User: The target is the DUF551 domain-containing protein from Oscillospiraceae.
Target sequence: MDWIKCTDRMPPDMEPVMVTVRVNDGGKQTWVDARYNPEYKEWEQLADAVGDYWEGLGKDYEVTHWMPYPEPAED
Starting design, a 78-residue minibinder: SIPSVSGMSLRELIDYIRAVVDAGASLEDAAELQDQTRDWIRANGGSDDLELEPQLAWAAKALRDYVRELRDAAERAQ

Computed backbone of the complex, before any changes:
Amino acid sequence: MDWIKCTDRMPPDMEPVMVTVRVNDGGKQTWVDARYNPEYKEWEQLADAVGDYWEGLGKDYEVTHWMPYPEPAED
Amino acid sequence: SIPSVSGMSLRELIDYIRAVVDAGASLEDAAELQDQTRDWIRANGGSDDLELEPQLAWAAKALRDYVRELRDAAERAQ
Repeated sequence: MDWIKCTDRMPPDMEPVMVTVRVNDGGKQTWVDARYNPEYKEWEQLADAVGDYWEGLGKDYEVTHWMPYPEPAED
Repeated sequence: SIPSVSGMSLRELIDYIRAVVDAGASLEDAAELQDQTRDWIRANGGSDDLELEPQLAWAAKALRDYVRELRDAAERAQ
């Protein structure tokens, strides 16, 4: 299972996926719950679960790679 | 209310999310856990654990789906 570069291919719109995020200071993180919003051309995380409100990540984080959730065991 | 998850390990968080959904938690508690899980992910990202990170991904999705179902049911009961 391989990470996909955002420059090569973007994920299905609005579907949460696993992402590699570059932090402003050069660090790298793995997040499991980001989605890409093509209308605003930005990545989002869920900000308010009751309202189903998603918000952008802000300037400190850049998504560089993504991967779909691995299928449950016994694909 | 639920306890804070900020001090949990990745495995502890996965197990806790599953337990909350399996127990049939209230909308308020499930939604609070979802909000805390997002915060946990931002605070604790960078794990190299490729076995556990996908498990967190699926647990978080199950929690989001559970909250959505409870929210929809509450709206129908209005």
Structures and binding effects alike are computed here, and no experiment has tested them. Take S4D in a loop, with L50R and P54V in helix 3. How does this variant compare with the starting design?

Reply: It is superior by the score, so all three substitutions carry forward as the running best. Binder residue 4 has no steady target contact before or after. L50 has none either, while R50 lies against target M67. V54 keeps P54's contacts with target M18 and P70, and R71 loses a hydrogen bond to the backbone of target V50. The new contact at M67 may help, but the three substitutions came together, so none can be credited alone.

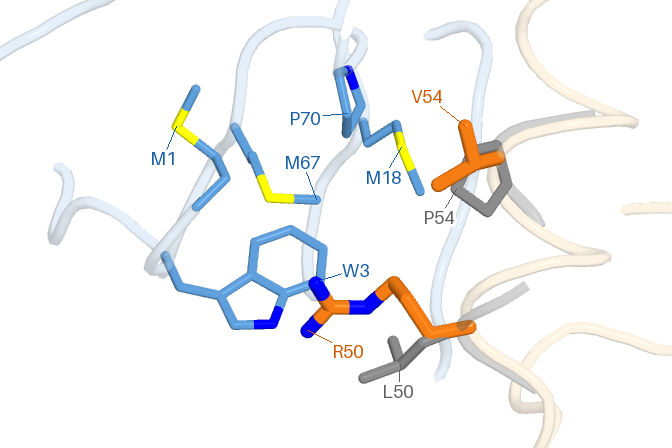
Close-up of P54V and L50R with target residues M1, W3, M18, M67 and P70; the old side chains are gray, the new ones orange and the target's residues blue. Each close-up shows one of several predicted models, with close polar atoms joined by dashes; a bond that most other predictions lack is treated as absent in the text.

User: Now R42T in helix 2, G46Y in the loop after it, and R64F in helix 3?

Reply: Far inferior by the score; the running best stays. In it, R42 lies against target W31, hydrogen-bonds to Q45 and makes a backbone hydrogen bond to Q29. G46 sits at the edge of Q29 and T30, and R64 rests on P16 and W54 while hydrogen-bonding to Y69. For the variant, the model finds no binding arrangement it can trust, so there are no new contacts to read. Losing two arginines that combine charge with hydrogen bonding may contribute, though the trial can't separate the three changes.

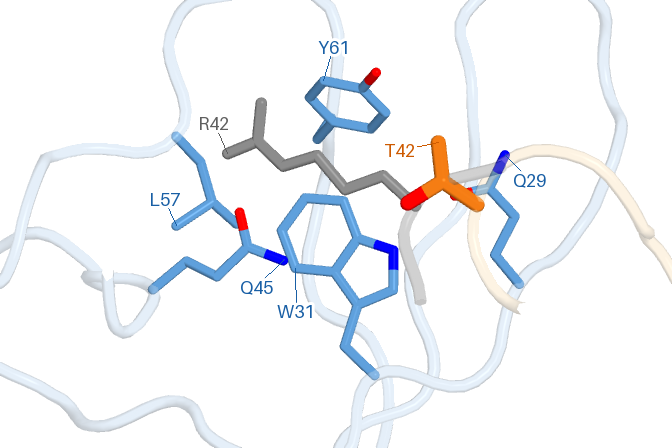
Close-up of R42T with target residues Q29, W31, Q45, L57 and Y61.

User: What about P3L, near the binder's start?

Reply: That variant is inferior by the score and is not kept. Neither P3 nor L3 has a steady contact with the target. Elsewhere, R71 even regains its hydrogen bond to the backbone of target V50. The contacts therefore don't explain the result.

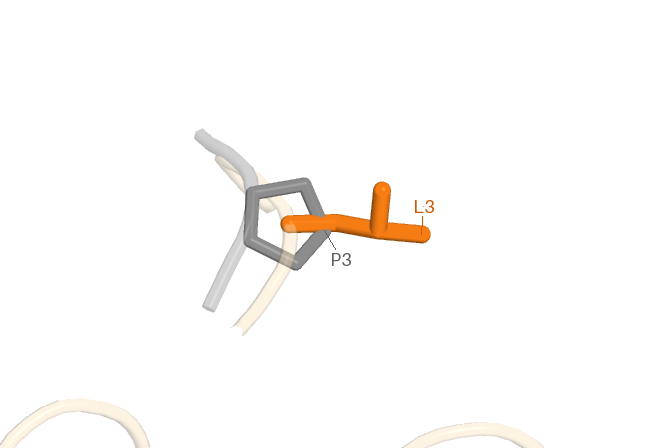
Close-up of P3L, with no target residue close enough to be drawn.

User: And R42Y by itself?

Reply: By the score it is inferior, so R42 remains. Y42 keeps the backbone hydrogen bond to target Q29, the contact with W31 and the hydrogen bond to Q45, and it also lies against Q45. Around it, G45 and R64 gain bonds to T30 and D33, and R71 gains one to V50's backbone, but D35 loses its hydrogen bond to the backbone of A49 and I41 leaves V32. With so much retained, the contacts give no clear answer; one possible factor is that tyrosine lacks arginine's positive charge.

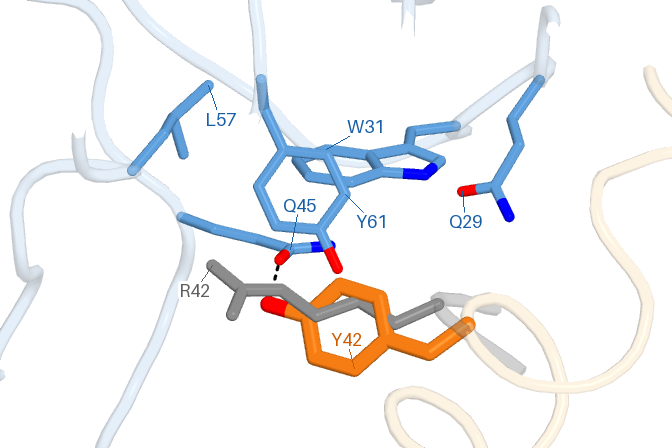
Close-up of R42Y with target residues Q29, W31, Q45, L57 and Y61.

User: Then R42P in helix 2, G45R in the following loop and R64A in helix 3, all together?

Reply: This variant is far inferior by the score, and the running best is unchanged. The prediction offers no dependable placement on the target. What is at stake is R42's set of contacts with Q29, W31 and Q45, G45's slight contact with Q29 and T30, and R64's contacts with P16, W54 and Y69. Proline tends to disturb a helix, and alanine is too small and apolar to replace arginine, so either could matter; the grouping leaves the cause open.

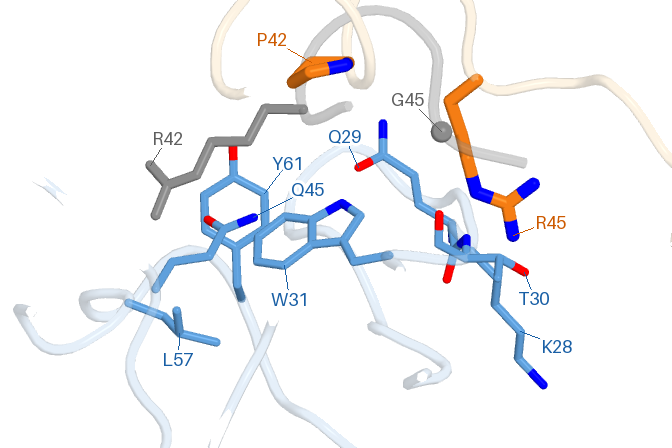
Close-up of R42P and G45R, with the variant laid onto the earlier design's pose, and target residues K28, Q29, T30, W31, Q45, L57 and Y61.

User: Consider D35K in helix 2 with E53N and W58Q in helix 3.

Reply: Inferior by the score, so none of the three is kept. D35 sits near target D48, a like charge, but also hydrogen-bonds to the backbone of A49. K35 lies against D48 and loses that bond. N53 keeps E53's contact with T30. W58 covers Y69, P70 and P72 and hydrogen-bonds to P70's backbone, whereas Q58 only grazes P70. The loss of a broad aromatic surface is a plausible cost, but it can't be isolated from the other two changes.

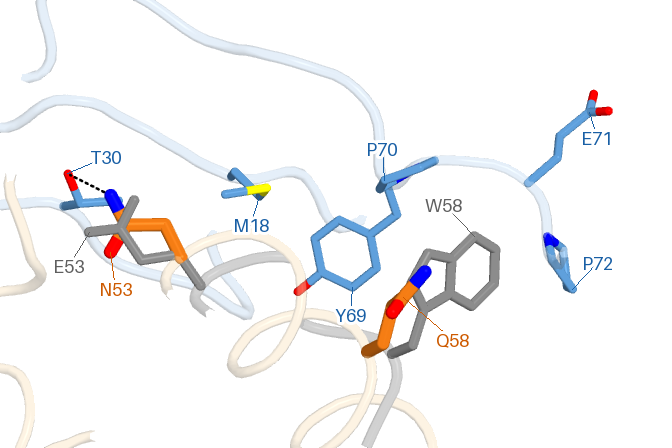
Close-up of W58Q and E53N with target residues M18, T30, Y69, P70, E71 and P72.

User: Does A57Y, in the middle of helix 3, change the prediction?

Reply: Yes: it is far inferior by the score, and A57 stays. The alanine touches target M18, V32 and Y69. Y57 reaches V17, M18, V32 and P70 but gives up Y69. Meanwhile I41 loses V32 and D33, and V54 loses M18. The likely reason is size: a bulky ring seems to gain its own contacts at its neighbours' expense.

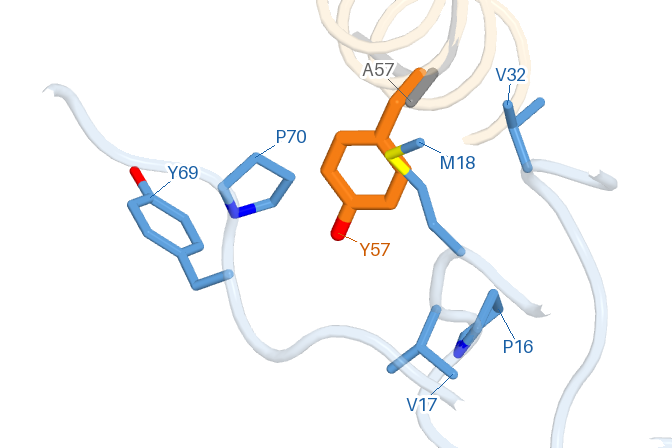
Close-up of A57Y with target residues P16, V17, M18, V32, Y69 and P70.

User: R38K in helix 2, plus R50V and R71Q in helix 3?

Reply: The variant is far inferior by the score and is dropped. R38 lies against target Q45 and hydrogen-bonds to the backbone of L46 and A47; K38 makes only slight contact with those three. V50 loses M67. R71 had a hydrogen bond to A49's backbone and a salt bridge with D52, while Q71 only rests on V50. Glutamine is uncharged, so it cannot form that salt bridge, which may be part of the cost of this combined change.

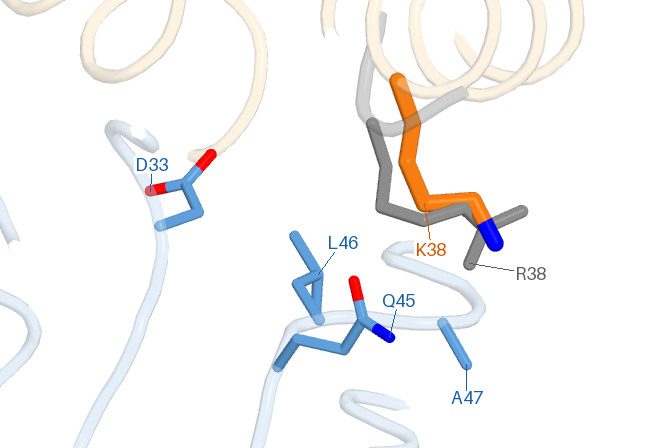
Close-up of R38K with target residues D33, Q45, L46 and A47.

User: Next, R50E, E53K and V54P, all in helix 3.

Reply: This one is level with the running best by the score, so the running best stays as it was. E50 loses the contact with target M67. K53 replaces E53's contact with T30 by a hydrogen bond to T30's backbone and adds contact with V32. P54 holds the same M18 and P70 as V54. Nearby, G45 gains a backbone hydrogen bond with T30 while R42 loses its own to Q29. Gains and losses may offset each other, but the individual effects are hidden.

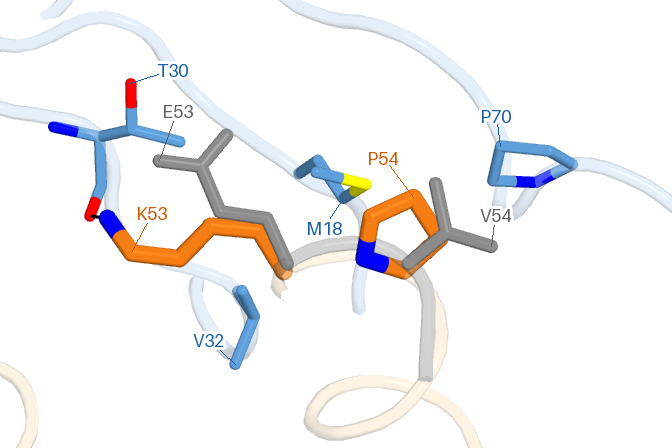
Close-up of E53K and V54P with target residues M18, T30, V32 and P70.

User: How does I41N in helix 2 fare?

Reply: It is superior by the score, and N41 joins the running best. I41 lies against target W31, V32 and D33. N41 stays on W31 and its side chain hydrogen-bonds to the backbone of T30 and V32, although R64 loses its hydrogen bond to Y69. A polar amide probably suits this spot because it can satisfy the strand's backbone, which isoleucine's side chain cannot.

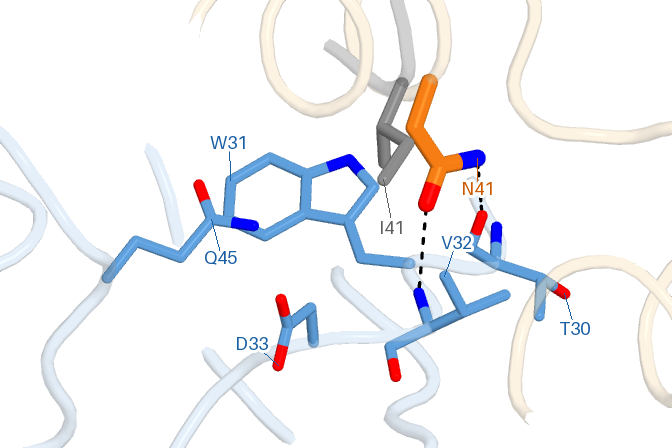
Close-up of I41N with target residues T30, W31, V32, D33 and Q45.

User: With N41 in place, what does R42L do?

Reply: R42L is far inferior by the score, leaving the running best unchanged. L42 keeps the backbone hydrogen bond to target Q29 and touches W31 and Q45, but the side-chain hydrogen bond to Q45 is gone. A31 and D35 also lose contacts with A49, while R64 gains L46 and V67 gains A49. Leucine can cover W31 but offers neither charge nor hydrogen bonding, which is a likely reason for the drop.

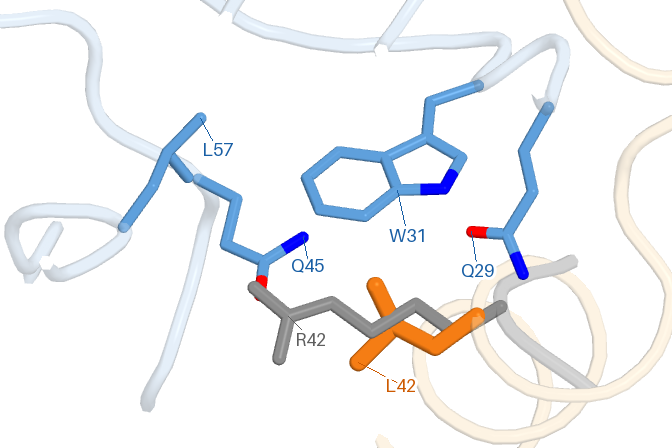
Close-up of R42L with target residues Q29, W31, Q45 and L57.

User: A31S, also in helix 2?

Reply: By the score this variant is inferior, so A31 remains. Both alanine and serine lie against target A49 and V50, and no other contact changes. The contact list can't account for the difference; serine's polar hydroxyl beside two apolar side chains is one possible cost.

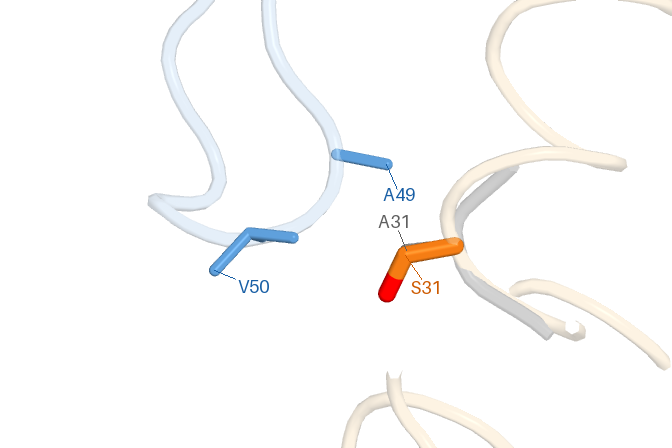
Close-up of A31S with target residues A49 and V50.

User: Back to position 57: A57W?

Reply: Far inferior by the score, and not carried forward. W57 keeps target M18, V32 and Y69 and adds a hydrogen bond to V32's backbone. Yet R50 loses M67, V54 loses M18 and W58 loses Y69. As with tyrosine, the bulk appears to push neighbouring contacts out of place.

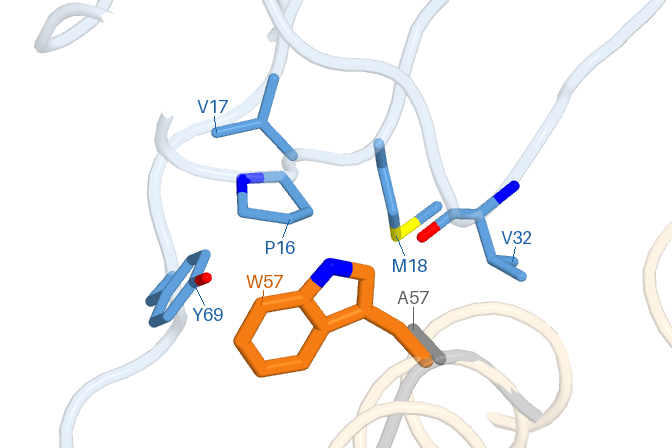
Close-up of A57W with target residues P16, V17, M18, V32 and Y69.

User: Try D35N in helix 2 with A60R and R64P in helix 3.

Reply: The combination is far inferior by the score, so the running best holds. The model doesn't settle on a reliable bound arrangement. In the running best, D35 hydrogen-bonds to target A49's backbone, A60 lies at the fringe of V32 and D33, and R64 contacts P16 and W54 and forms a salt bridge with D33. A proline within helix 3 may disturb the helix, and it also removes R64's charge, but the other two substitutions could contribute.

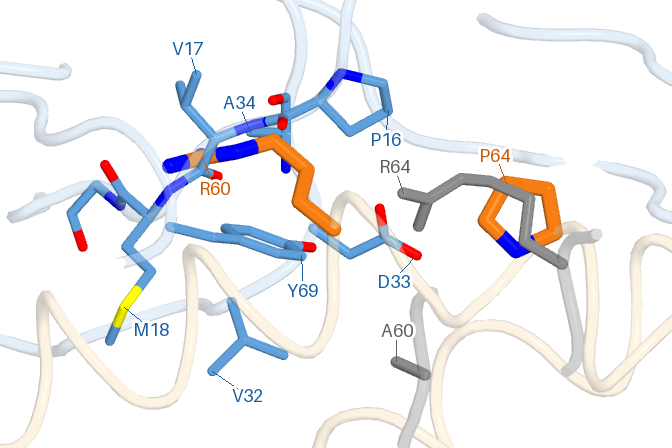
Close-up of R64P and A60R, with the variant laid onto the earlier design's pose, and target residues P16, V17, M18, V19, V32, D33, A34 and Y69.

User: And D35S in helix 2 with R50F and W58M in helix 3?

Reply: Inferior by the score; all three are left out. S35 loses the hydrogen bond to target A49's backbone and has no steady contact. F50 keeps M67 and adds W3. M58 keeps Y69 and P70 but loses P72 and the hydrogen bond to P70's backbone. Methionine cannot make that side-chain hydrogen bond, a possible cost alongside the loss at D35, though the trial doesn't separate them.

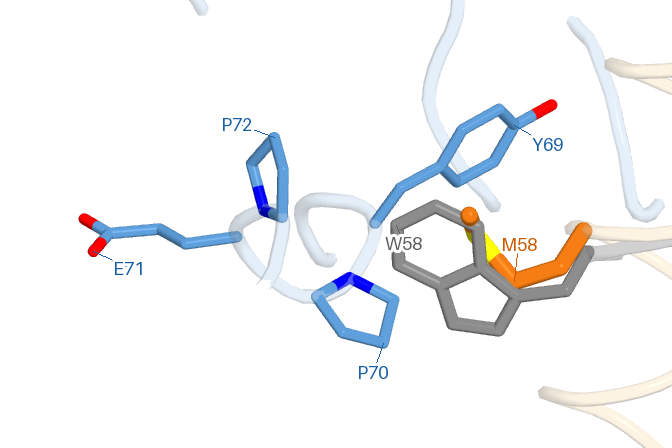
Close-up of W58M with target residues Y69, P70, E71 and P72.

User: What follows from E53V, near the start of helix 3?

Reply: A variant that is superior by the score, so V53 enters the running best. E53 lies against target T30; V53 has only light contact with M18, T30 and V32. Nearby, D35 gains contact with A49 and N41 with V32, while R38 shifts from Q45 to L46. Removing a charge beside the apolar M18 and V32 may help, even without a strong new contact.

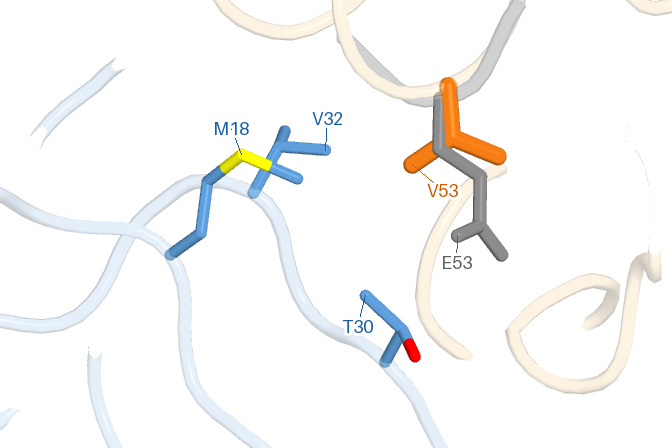
Close-up of E53V with target residues M18, T30 and V32.

User: V54Q, right beside it?

Reply: It is far inferior by the score, and V54 stays. Q54 still touches target M18 and P70, but R38 loses L46 and N41 loses V32. An uncharged yet polar amide is probably a poorer match than valine for the apolar M18 and P70.

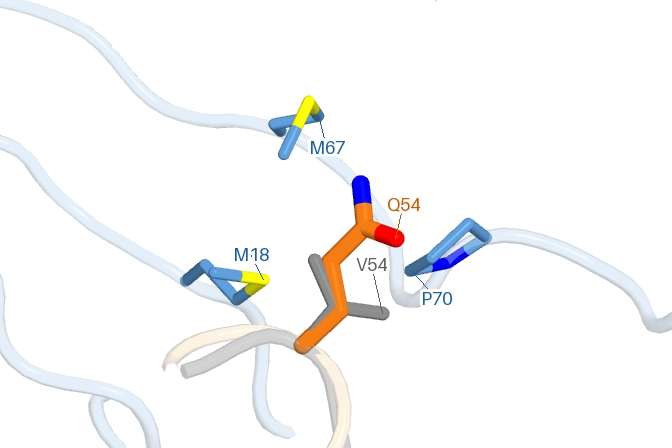
Close-up of V54Q with target residues M18, M67 and P70.

User: And A57Q?

Reply: This variant is far inferior by the score, so A57 is retained. Q57 touches the same target M18, V32 and Y69, but D35 loses A49, R38 trades L46 for Q45, and V54 loses M18; V53 gains T30. Glutamine's extra size may again disturb the surrounding fit.

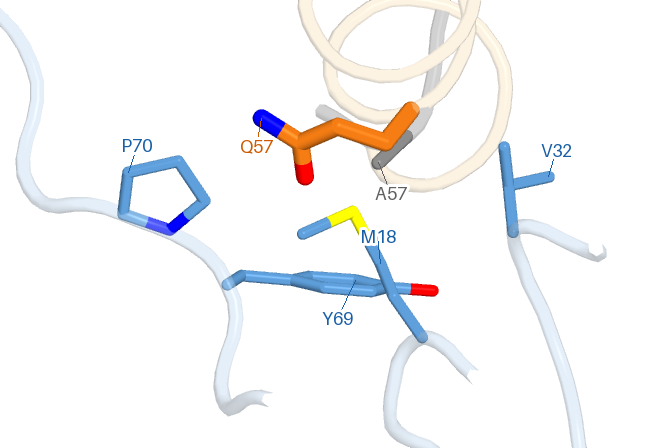
Close-up of A57Q with target residues M18, V32, Y69 and P70.

User: Which design is the overall best, then?

Reply: The one carrying S4D, I41N, L50R, E53V and P54V. It is far superior to the starting design by the score, though its actual binding is unknown.
Final design: SIPDVSGMSLRELIDYIRAVVDAGASLEDAAELQDQTRDWNRANGGSDDRELVVQLAWAAKALRDYVRELRDAAERAQ

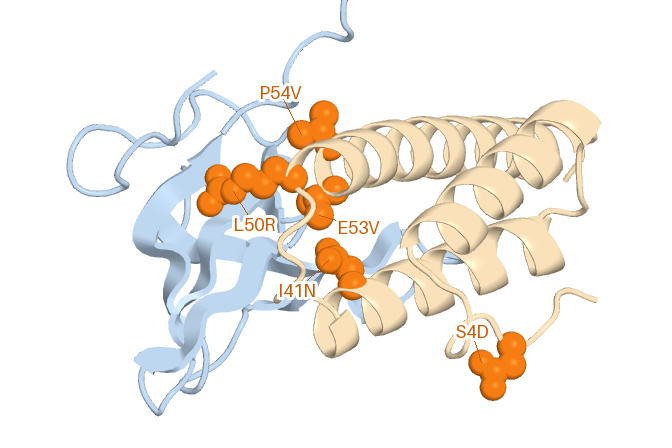
The whole final complex, with the target pale blue, the binder pale orange and the side chains that differ from the start shown as orange spheres.

User: So what does this target want from a binder?

Reply: The predictions favor a small residue at binder position 57, facing target M18, V32 and Y69: tyrosine, tryptophan and glutamine are each far inferior there on their own. Position 54 favors a compact apolar side chain against M18 and P70. Valine is in the best design and proline appears in a level combination, while glutamine alone is far inferior. Position 31 favors alanine over serine beside A49 and V50.

In helix 2, keep R42 at W31 and Q45: tyrosine and leucine each do worse alone. N41 is favored for its hydrogen bonds to the backbone of T30 and V32. At position 53, valine is favored over glutamate near M18, T30 and V32.

Other advice is less certain, because the substitutions came in groups. Keeping D35 and R38 near A49 and L46, W58 over Y69, P70 and P72, R64 by P16 and Y69, and R71 at D52 is prudent, since every combination that changed them is inferior. R50 and D4 arrived in a superior combination, but their own shares are unknown. Avoid proline in the middle of the helices, bulk at position 57, and the loss of arginine at position 42. Contact counts alone are a poor guide: several inferior variants keep or even add contacts.